The target was the UPF0102 protein TTE1452 from Caldanaerobacter subterraneus subsp. tengcongensis.

Target sequence: MKKVNKKTVGSVGEKIAAQYLSKKGYKILEKNFKCKIGEIDLIALYKNQIVFVEVKTRTSVNFGLPSEAVDFHKQQKIVKIAQVYIASSNFKQYQPRFDIIEVYLNPEKLTLEKVNHILNAF

Starting antibody Fv, with heavy (HC) and light (LC) chains each numbered sequentially: VH: QVQLVQSGAEVKKPGASVKVSCKASGYTFTSYHMNWVRQAPRQGLEWMGMINPQSGNTRYAQKFKDRVTMTRDTSTSTVYMELSSLRSEDTAVYYCARLGLWPPYFRIGYWGQGTLVTVSS VL: DIVMTQTPLSLSVTPGQPASISCRSSESLLSDDGDTFLYWYLHKPGQPPQLLIYLLSNRYSGVPDRFSGSGSGTDFTLKISRVEAEDVGVYYCMQLYKSPITFGGGTKVEIK

Modelled complex:
Amino acid sequence: MKKVNKKTVGSVGEKIAAQYLSKKGYKILEKNFKCKIGEIDLIALYKNQIVFVEVKTRTSVNFGLPSEAVDFHKQQKIVKIAQVYIASSNFKQYQPRFDIIEVYLNPEKLTLEKVNHILNAF
Amino acid sequence: QVQLVQSGAEVKKPGASVKVSCKASGYTFTSYHMNWVRQAPRQGLEWMGMINPQSGNTRYAQKFKDRVTMTRDTSTSTVYMELSSLRSEDTAVYYCARLGLWPPYFRIGYWGQGTLVTVSS
Amino acid sequence: DIVMTQTPLSLSVTPGQPASISCRSSESLLSDDGDTFLYWYLHKPGQPPQLLIYLLSNRYSGVPDRFSGSGSGTDFTLKISRVEAEDVGVYYCMQLYKSPITFGGGTKVEIK
Repeated sequence: MKKVNKKTVGSVGEKIAAQYLSKKGYKILEKNFKCKIGEIDLIALYKNQIVFVEVKTRTSVNFGLPSEAVDFHKQQKIVKIAQVYIASSNFKQYQPRFDIIEVYLNPEKLTLEKVNHILNAF
Repeated sequence: QVQLVQSGAEVKKPGASVKVSCKASGYTFTSYHMNWVRQAPRQGLEWMGMINPQSGNTRYAQKFKDRVTMTRDTSTSTVYMELSSLRSEDTAVYYCARLGLWPPYFRIGYWGQGTLVTVSS
Repeated sequence: DIVMTQTPLSLSVTPGQPASISCRSSESLLSDDGDTFLYWYLHKPGQPPQLLIYLLSNRYSGVPDRFSGSGSGTDFTLKISRVEAEDVGVYYCMQLYKSPITFGGGTKVEIK
């Protein structure tokens, strides 16, 4: 029986998002990158872009708000963390991009129902 | 270098619609949300909504949700705001704007020149 | 929605004297990383709004140092240390903490 708690749901969603990006030709650089300011769920390369991804995992009935441009202060935090990553990396010449991936799971089975990838979400 | 240039003033009758354009230049159009803000005479500033030019996704203030439509044309780097079922209280100056500050990477604070829409019988 | 309440509605100020404008939010604008998502704009007749202060207390490029912002998570103040003729207009606080973006009702500043 699968555990149905917030941390397990989030981990499943992040794994699905990483697989989704890999199938689309992205090269995953980091999963759960952390610094003093906070963390970024996924960091990937795509052509000449370095892509910072916020993963939103949702289950039915008690869904959250639409992801795009709702919590501006959280998006700003992600931009700050991205600057930290770029400053310590070999990717300073890449064009930054900030995406949201929404992963919709069946709440009991944790099976994938839908992936919605929002490019340049912020 | 960044410029937001809006279409000219319009006079409309109640019940009509208006479509205001905002042409962007000097930056990568699809990388930043575009907002619409209005100011009626002797009133404050009022946010109407925003559009993601990359996806076309929109978010509208509840007050305007049933009457506003925001669209874009990426080939001309232009955003449009259409307001339908116009009333006299919709008389206002309408602005497109890149609002908020994303840290030093995204310099902002750019507004269009404004478009006066007058609704009169 | 976050409600932004500004006081006073208007100020009439002798040139060279200070002015103080208050803004209160219905929710905290303080993020857990320490930034406060409160902005001040000046709207002069015939011009688009001009950004003065971003993230509570930072002056935008080209803004004179007589303008300063301060506050807590819910209570904010814009101060003009010495009001000049060019400062005439309507001042708005704005929150960019979450959608929908909301403005205070405005404070008209005039020279007497």

Every structure and every verdict on binding came from prediction, not measurement.

The first candidate changed HC glutamine 54 to aspartate, HC asparagine 57 to arginine, HC proline 104 to glycine and LC phenylalanine 37 to leucine. Predicted affinity was about the same. HC Asp54 kept a hydrogen bond to target Asn120 but stopped packing there and on Leu119, while HC Arg57 traded a hydrogen bond to target Glu68 for contacts with Asn116 and Ile118. LC Leu37 still lay against target His73 and Gln76, and HC Gly104 only grazed the surface. The starting design remained the current lead.

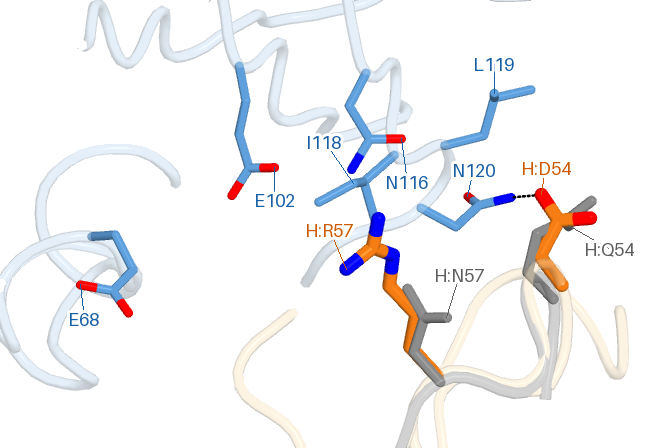
HC asparagine 57 to arginine and glutamine 54 to aspartate, with old side chains gray, new ones orange, and target residues including Glu68, Ile118 and Asn120 blue. In every panel, a dashed line is a polar contact in that particular model; the discussion ignores those that don't recur across predictions.

Next, HC glutamine 54 to aspartate was tried alone. It was expected to reduce affinity sharply. No reliable pose emerged, so the new contacts were unknown. Aspartate may have been too short to replace glutamine's packing on target Leu119 and Asn120, a cost the first candidate's other swaps perhaps masked.

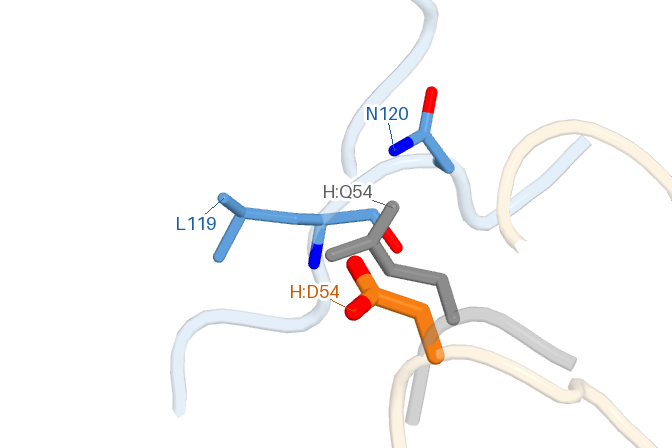
HC glutamine 54 to aspartate, beside target Leu119 and Asn120.

HC asparagine 57 to arginine, also alone, left predicted binding essentially unchanged. The long, positive side chain gave up the hydrogen bond to target Glu68 for one to Ser67, a salt bridge with Glu102 and packing on Ile118. Some packing on target Val70, Phe72 and Gln76 disappeared elsewhere, possibly cancelling those gains, and the swap was not kept.

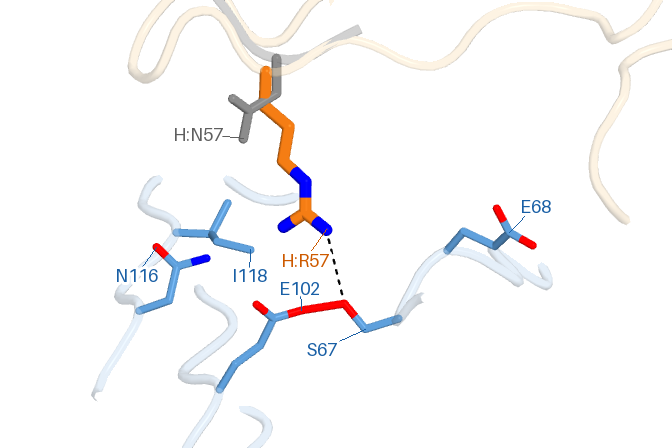
HC asparagine 57 to arginine, with target Ser67, Glu68, Glu102 and Ile118.

Changing HC glutamine 54 to glutamate made little difference to expected affinity, and the lead stood. Glutamate matches glutamine in length, and it preserved both the packing on target Leu119 and Asn120 and the hydrogen bond to Asn120. Since it shares aspartate's charge, reach appeared to matter more than charge here.

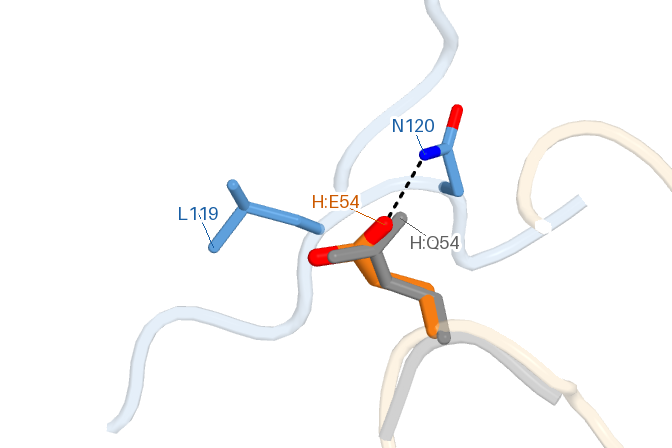
HC glutamine 54 to glutamate, beside target Leu119 and Asn120.

The fifth candidate paired HC threonine 30 to arginine with LC phenylalanine 37 to leucine. By the model, it was about as likely to bind as the current lead, which stayed. HC Arg30 hydrogen-bonded through its backbone to target Asn120, but HC Gln54 lost its own bond to that residue. LC Leu37 again covered target His73 and Gln76, suggesting that this contact needed no aromatic ring.

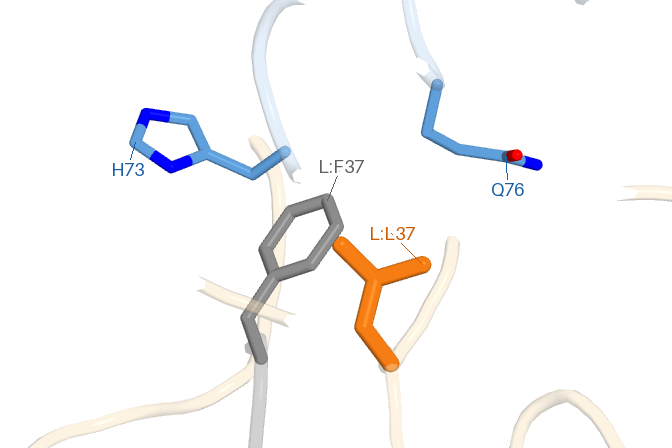
LC phenylalanine 37 to leucine, with target His73 and Gln76.

Then came HC histidine 33 to isoleucine, HC glutamine 54 to tyrosine, LC tyrosine 97 to tryptophan and LC serine 99 to glycine. The set was predicted to diminish binding and was dropped. In the lead, HC His33 hydrogen-bonded to target Glu68 and Ala121, which isoleucine's side chain cannot do. LC Tyr97 and Ser99 paired backbone to backbone with target Val70, Phe72 and His73, an arrangement that flexible glycine might have loosened. Without a trustworthy pose, the cause stayed uncertain.

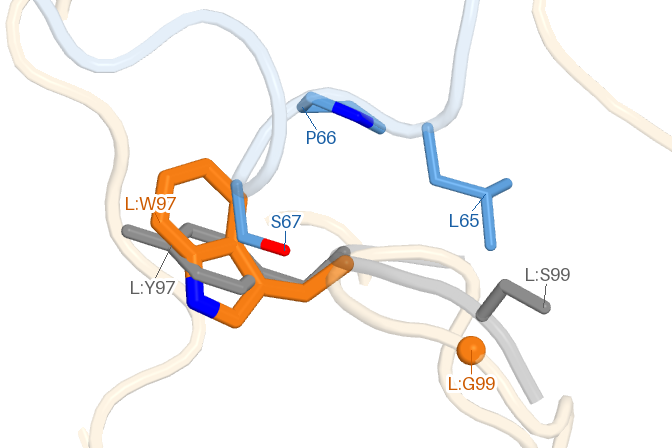
LC tyrosine 97 to tryptophan and serine 99 to glycine near target Leu65, Pro66 and Ser67, with the old binder overlaid on the new pose.

A single swap, LC lysine 98 to serine, was predicted to destabilize the complex severely and was discarded. The lysine had only brushed target Val70, Asp71 and Phe72, and the variant could not be placed with confidence, so contacts did not explain the drop. Lysine may have helped shape the loop that presented LC Tyr97 and Ser99.

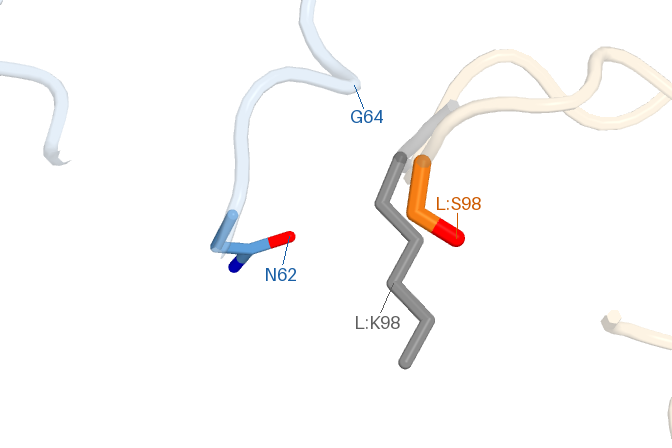
LC lysine 98 to serine near target Asn62 and Gly64, with the old binder overlaid on the new pose.

The eighth candidate combined HC histidine 33 to tyrosine, HC tryptophan 102 to tyrosine, HC proline 104 to tyrosine and LC tyrosine 97 to histidine. The model rated it far less likely to bind, leaving the lead in place. Smaller rings may have weakened the packing of HC Trp102 on target Phe72, Gln75 and Gln76, and of LC Tyr97 on target His73. However, the new pose was uncertain, and no single swap could be blamed.

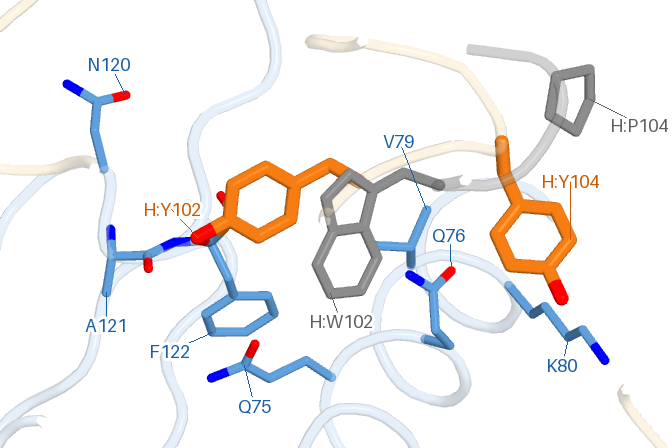
HC tryptophan 102 to tyrosine and proline 104 to tyrosine, with target Gln75, Gln76, Val79 and Phe122.

HC histidine 33 to tryptophan came next, with HC proline 103 to histidine. The pair was expected to enhance affinity and became the current lead. HC Trp33, whose ring also carries a hydrogen-bond donor, kept the bond to the backbone of target Ala121, though it lost the packing there and the bond to Glu68. HC His103 rested on target Val79, whereas proline had met Gln76, and LC Ser99 gained a hydrogen bond to the backbone of target Val70. These mixed changes did not clearly account for the gain.

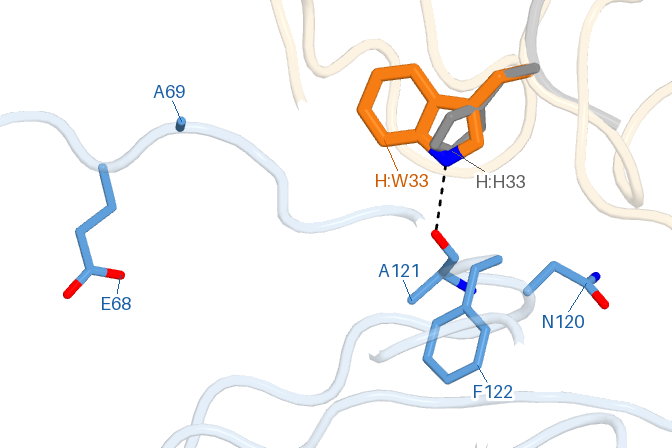
HC histidine 33 to tryptophan, with target Glu68, Asn120 and Ala121.

To that lead were added HC asparagine 57 to arginine, HC leucine 101 to arginine, HC proline 104 to glycine and LC phenylalanine 37 to leucine. Together they were predicted to boost binding, and all were carried forward. HC Leu101 had packed against target Phe72, Gln75, Gln76 and Phe122; arginine instead hydrogen-bonded to the backbone of Phe122. That residue ends the target chain, where a positive side chain might be welcome, although no candidate isolated this swap. HC Gly104 gave up proline's packing on target Gln83, HC Arg57 made only glancing contacts, and LC Leu37 held target His73 but not Gln76. Meanwhile, HC Phe106 settled onto target Phe72 and Gln76.

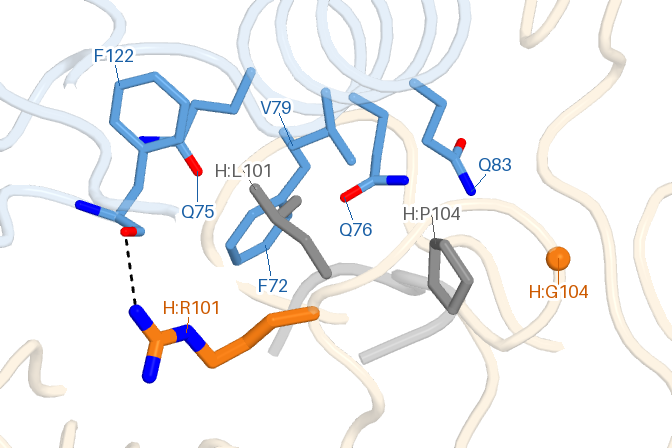
HC leucine 101 to arginine and proline 104 to glycine, with target Phe72, Gln76, Gln83 and Phe122.

HC threonine 30 to arginine, now alone, had no clear effect on expected affinity and was left out. Threonine had made no lasting contact, and arginine merely skimmed target Asn120, consistent with a position at the rim of the interface.

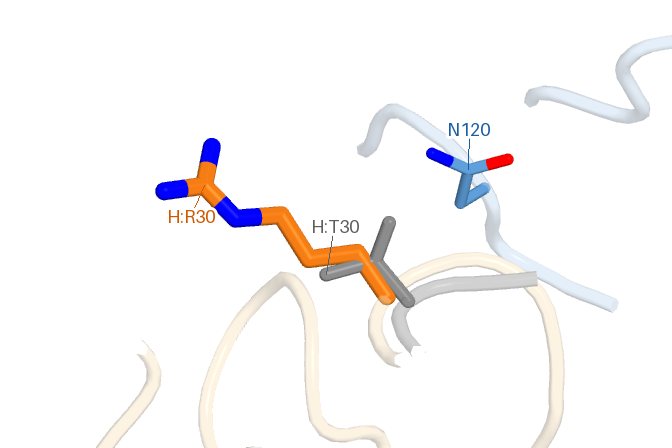
HC threonine 30 to arginine near target Asn120, with the old binder overlaid on the new pose.

The twelfth candidate carried HC arginine 59 to histidine, HC histidine 103 to tyrosine, LC aspartate 35 to arginine and LC leucine 96 to phenylalanine. It was expected to reduce affinity and was not adopted. LC Asp35 had formed a salt bridge with target Lys80, whereas arginine put a like charge beside it, a plausible penalty. HC His59 lost the hydrogen bond to the backbone of target Glu68, and HC Tyr103 lost the packing on target Lys80 and the bond to Gln83. Closer contact between LC Phe96 and target Phe72 and Gln76 apparently did not compensate.

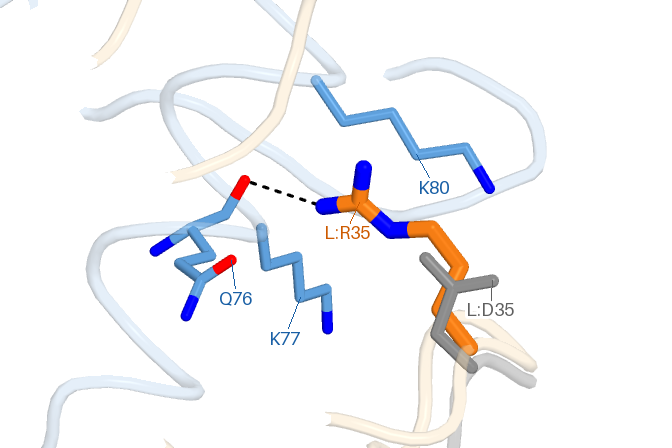
LC aspartate 35 to arginine, with target Gln76, Lys77 and Lys80.

HC histidine 103 to proline restored the starting residue. This swap was predicted to stabilize the complex and gave the next lead. Proline itself scarcely reached target Gln83, forfeiting histidine's contacts there and at Lys80, but its neighbours gained. HC Arg101 packed against target Phe122, HC Trp102 met target Ala82, and the HC Gly104 backbone bonded to target Gln83. Proline's rigid ring may have positioned the loop. The result also hinted that HC Trp33 drove the earlier paired gain, though the surroundings had since changed.

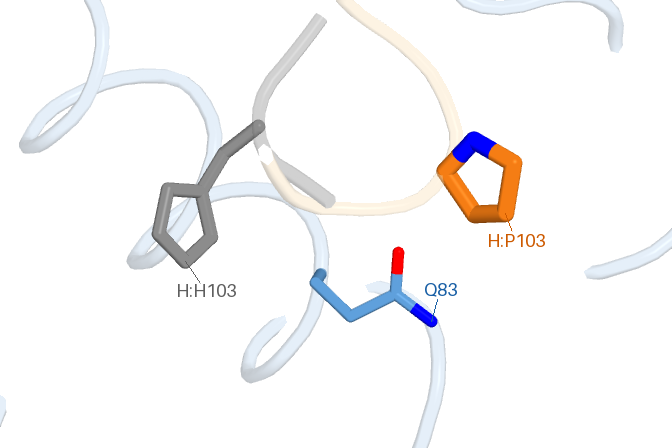
HC histidine 103 to proline near target Gln83, with the old binder overlaid on the new pose.

Another candidate brought HC arginine 59 to glutamine, HC arginine 101 to tryptophan, LC aspartate 35 to histidine and LC tyrosine 97 to threonine. It was predicted to diminish binding greatly and was set aside. The swaps removed salt-bridge partners of target Glu68 and Lys80, the arginine bonded to target Phe122, and the ring lying on target His73. Any of these losses could have mattered, but there was no dependable pose to inspect.

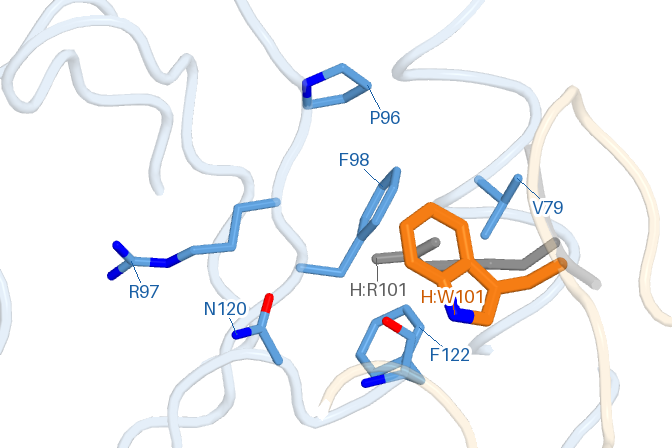
HC arginine 101 to tryptophan, with target Val79, Phe98 and Phe122.

The best design was therefore the thirteenth candidate, far more likely to bind than the start, by the model, and with a confidently predicted interface. It differed from the start by HC Trp33, Arg57, Arg101 and Gly104, and LC Leu37.

Final sequence: VH: QVQLVQSGAEVKKPGASVKVSCKASGYTFTSYWMNWVRQAPRQGLEWMGMINPQSGRTRYAQKFKDRVTMTRDTSTSTVYMELSSLRSEDTAVYYCARLGRWPGYFRIGYWGQGTLVTVSS VL: DIVMTQTPLSLSVTPGQPASISCRSSESLLSDDGDTLLYWYLHKPGQPPQLLIYLLSNRYSGVPDRFSGSGSGTDFTLKISRVEAEDVGVYYCMQLYKSPITFGGGTKVEIK

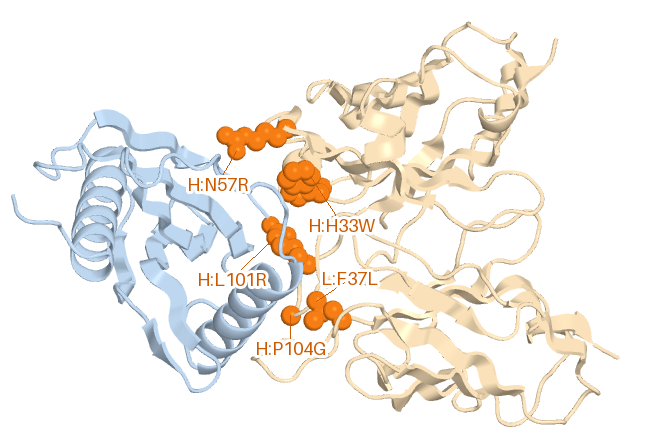
The whole final complex, with the target pale blue, the binder pale orange and side chains that differ from the start as orange spheres.

Overall, the predictions favored hydrophobic packing flanked by complementary charges. Target Phe72 was surrounded by HC Met50, Leu99 and Phe106 and LC Leu96 and Ile101, while the large ring of HC Trp102 covered target Val79, Ala82, Ile86, Pro96 and Phe98. Acidic LC Asp32, Asp33 and Asp35 met target Lys77 and Lys80, and basic HC Arg57 and Arg59 met target Glu68. The target's tail, from Asn120 to Phe122, suited hydrogen-bonding side chains at HC Trp33, Asn52, Gln54 and Arg101. The predictions also favored proline followed by glycine at HC 103 and 104, and intact backbone pairing by LC Tyr97 and Ser99. They argued against shortening HC Gln54 to aspartate on its own or replacing LC Lys98 with serine and, less directly, against placing positive charge beside target Lys80 or removing several established contacts at once.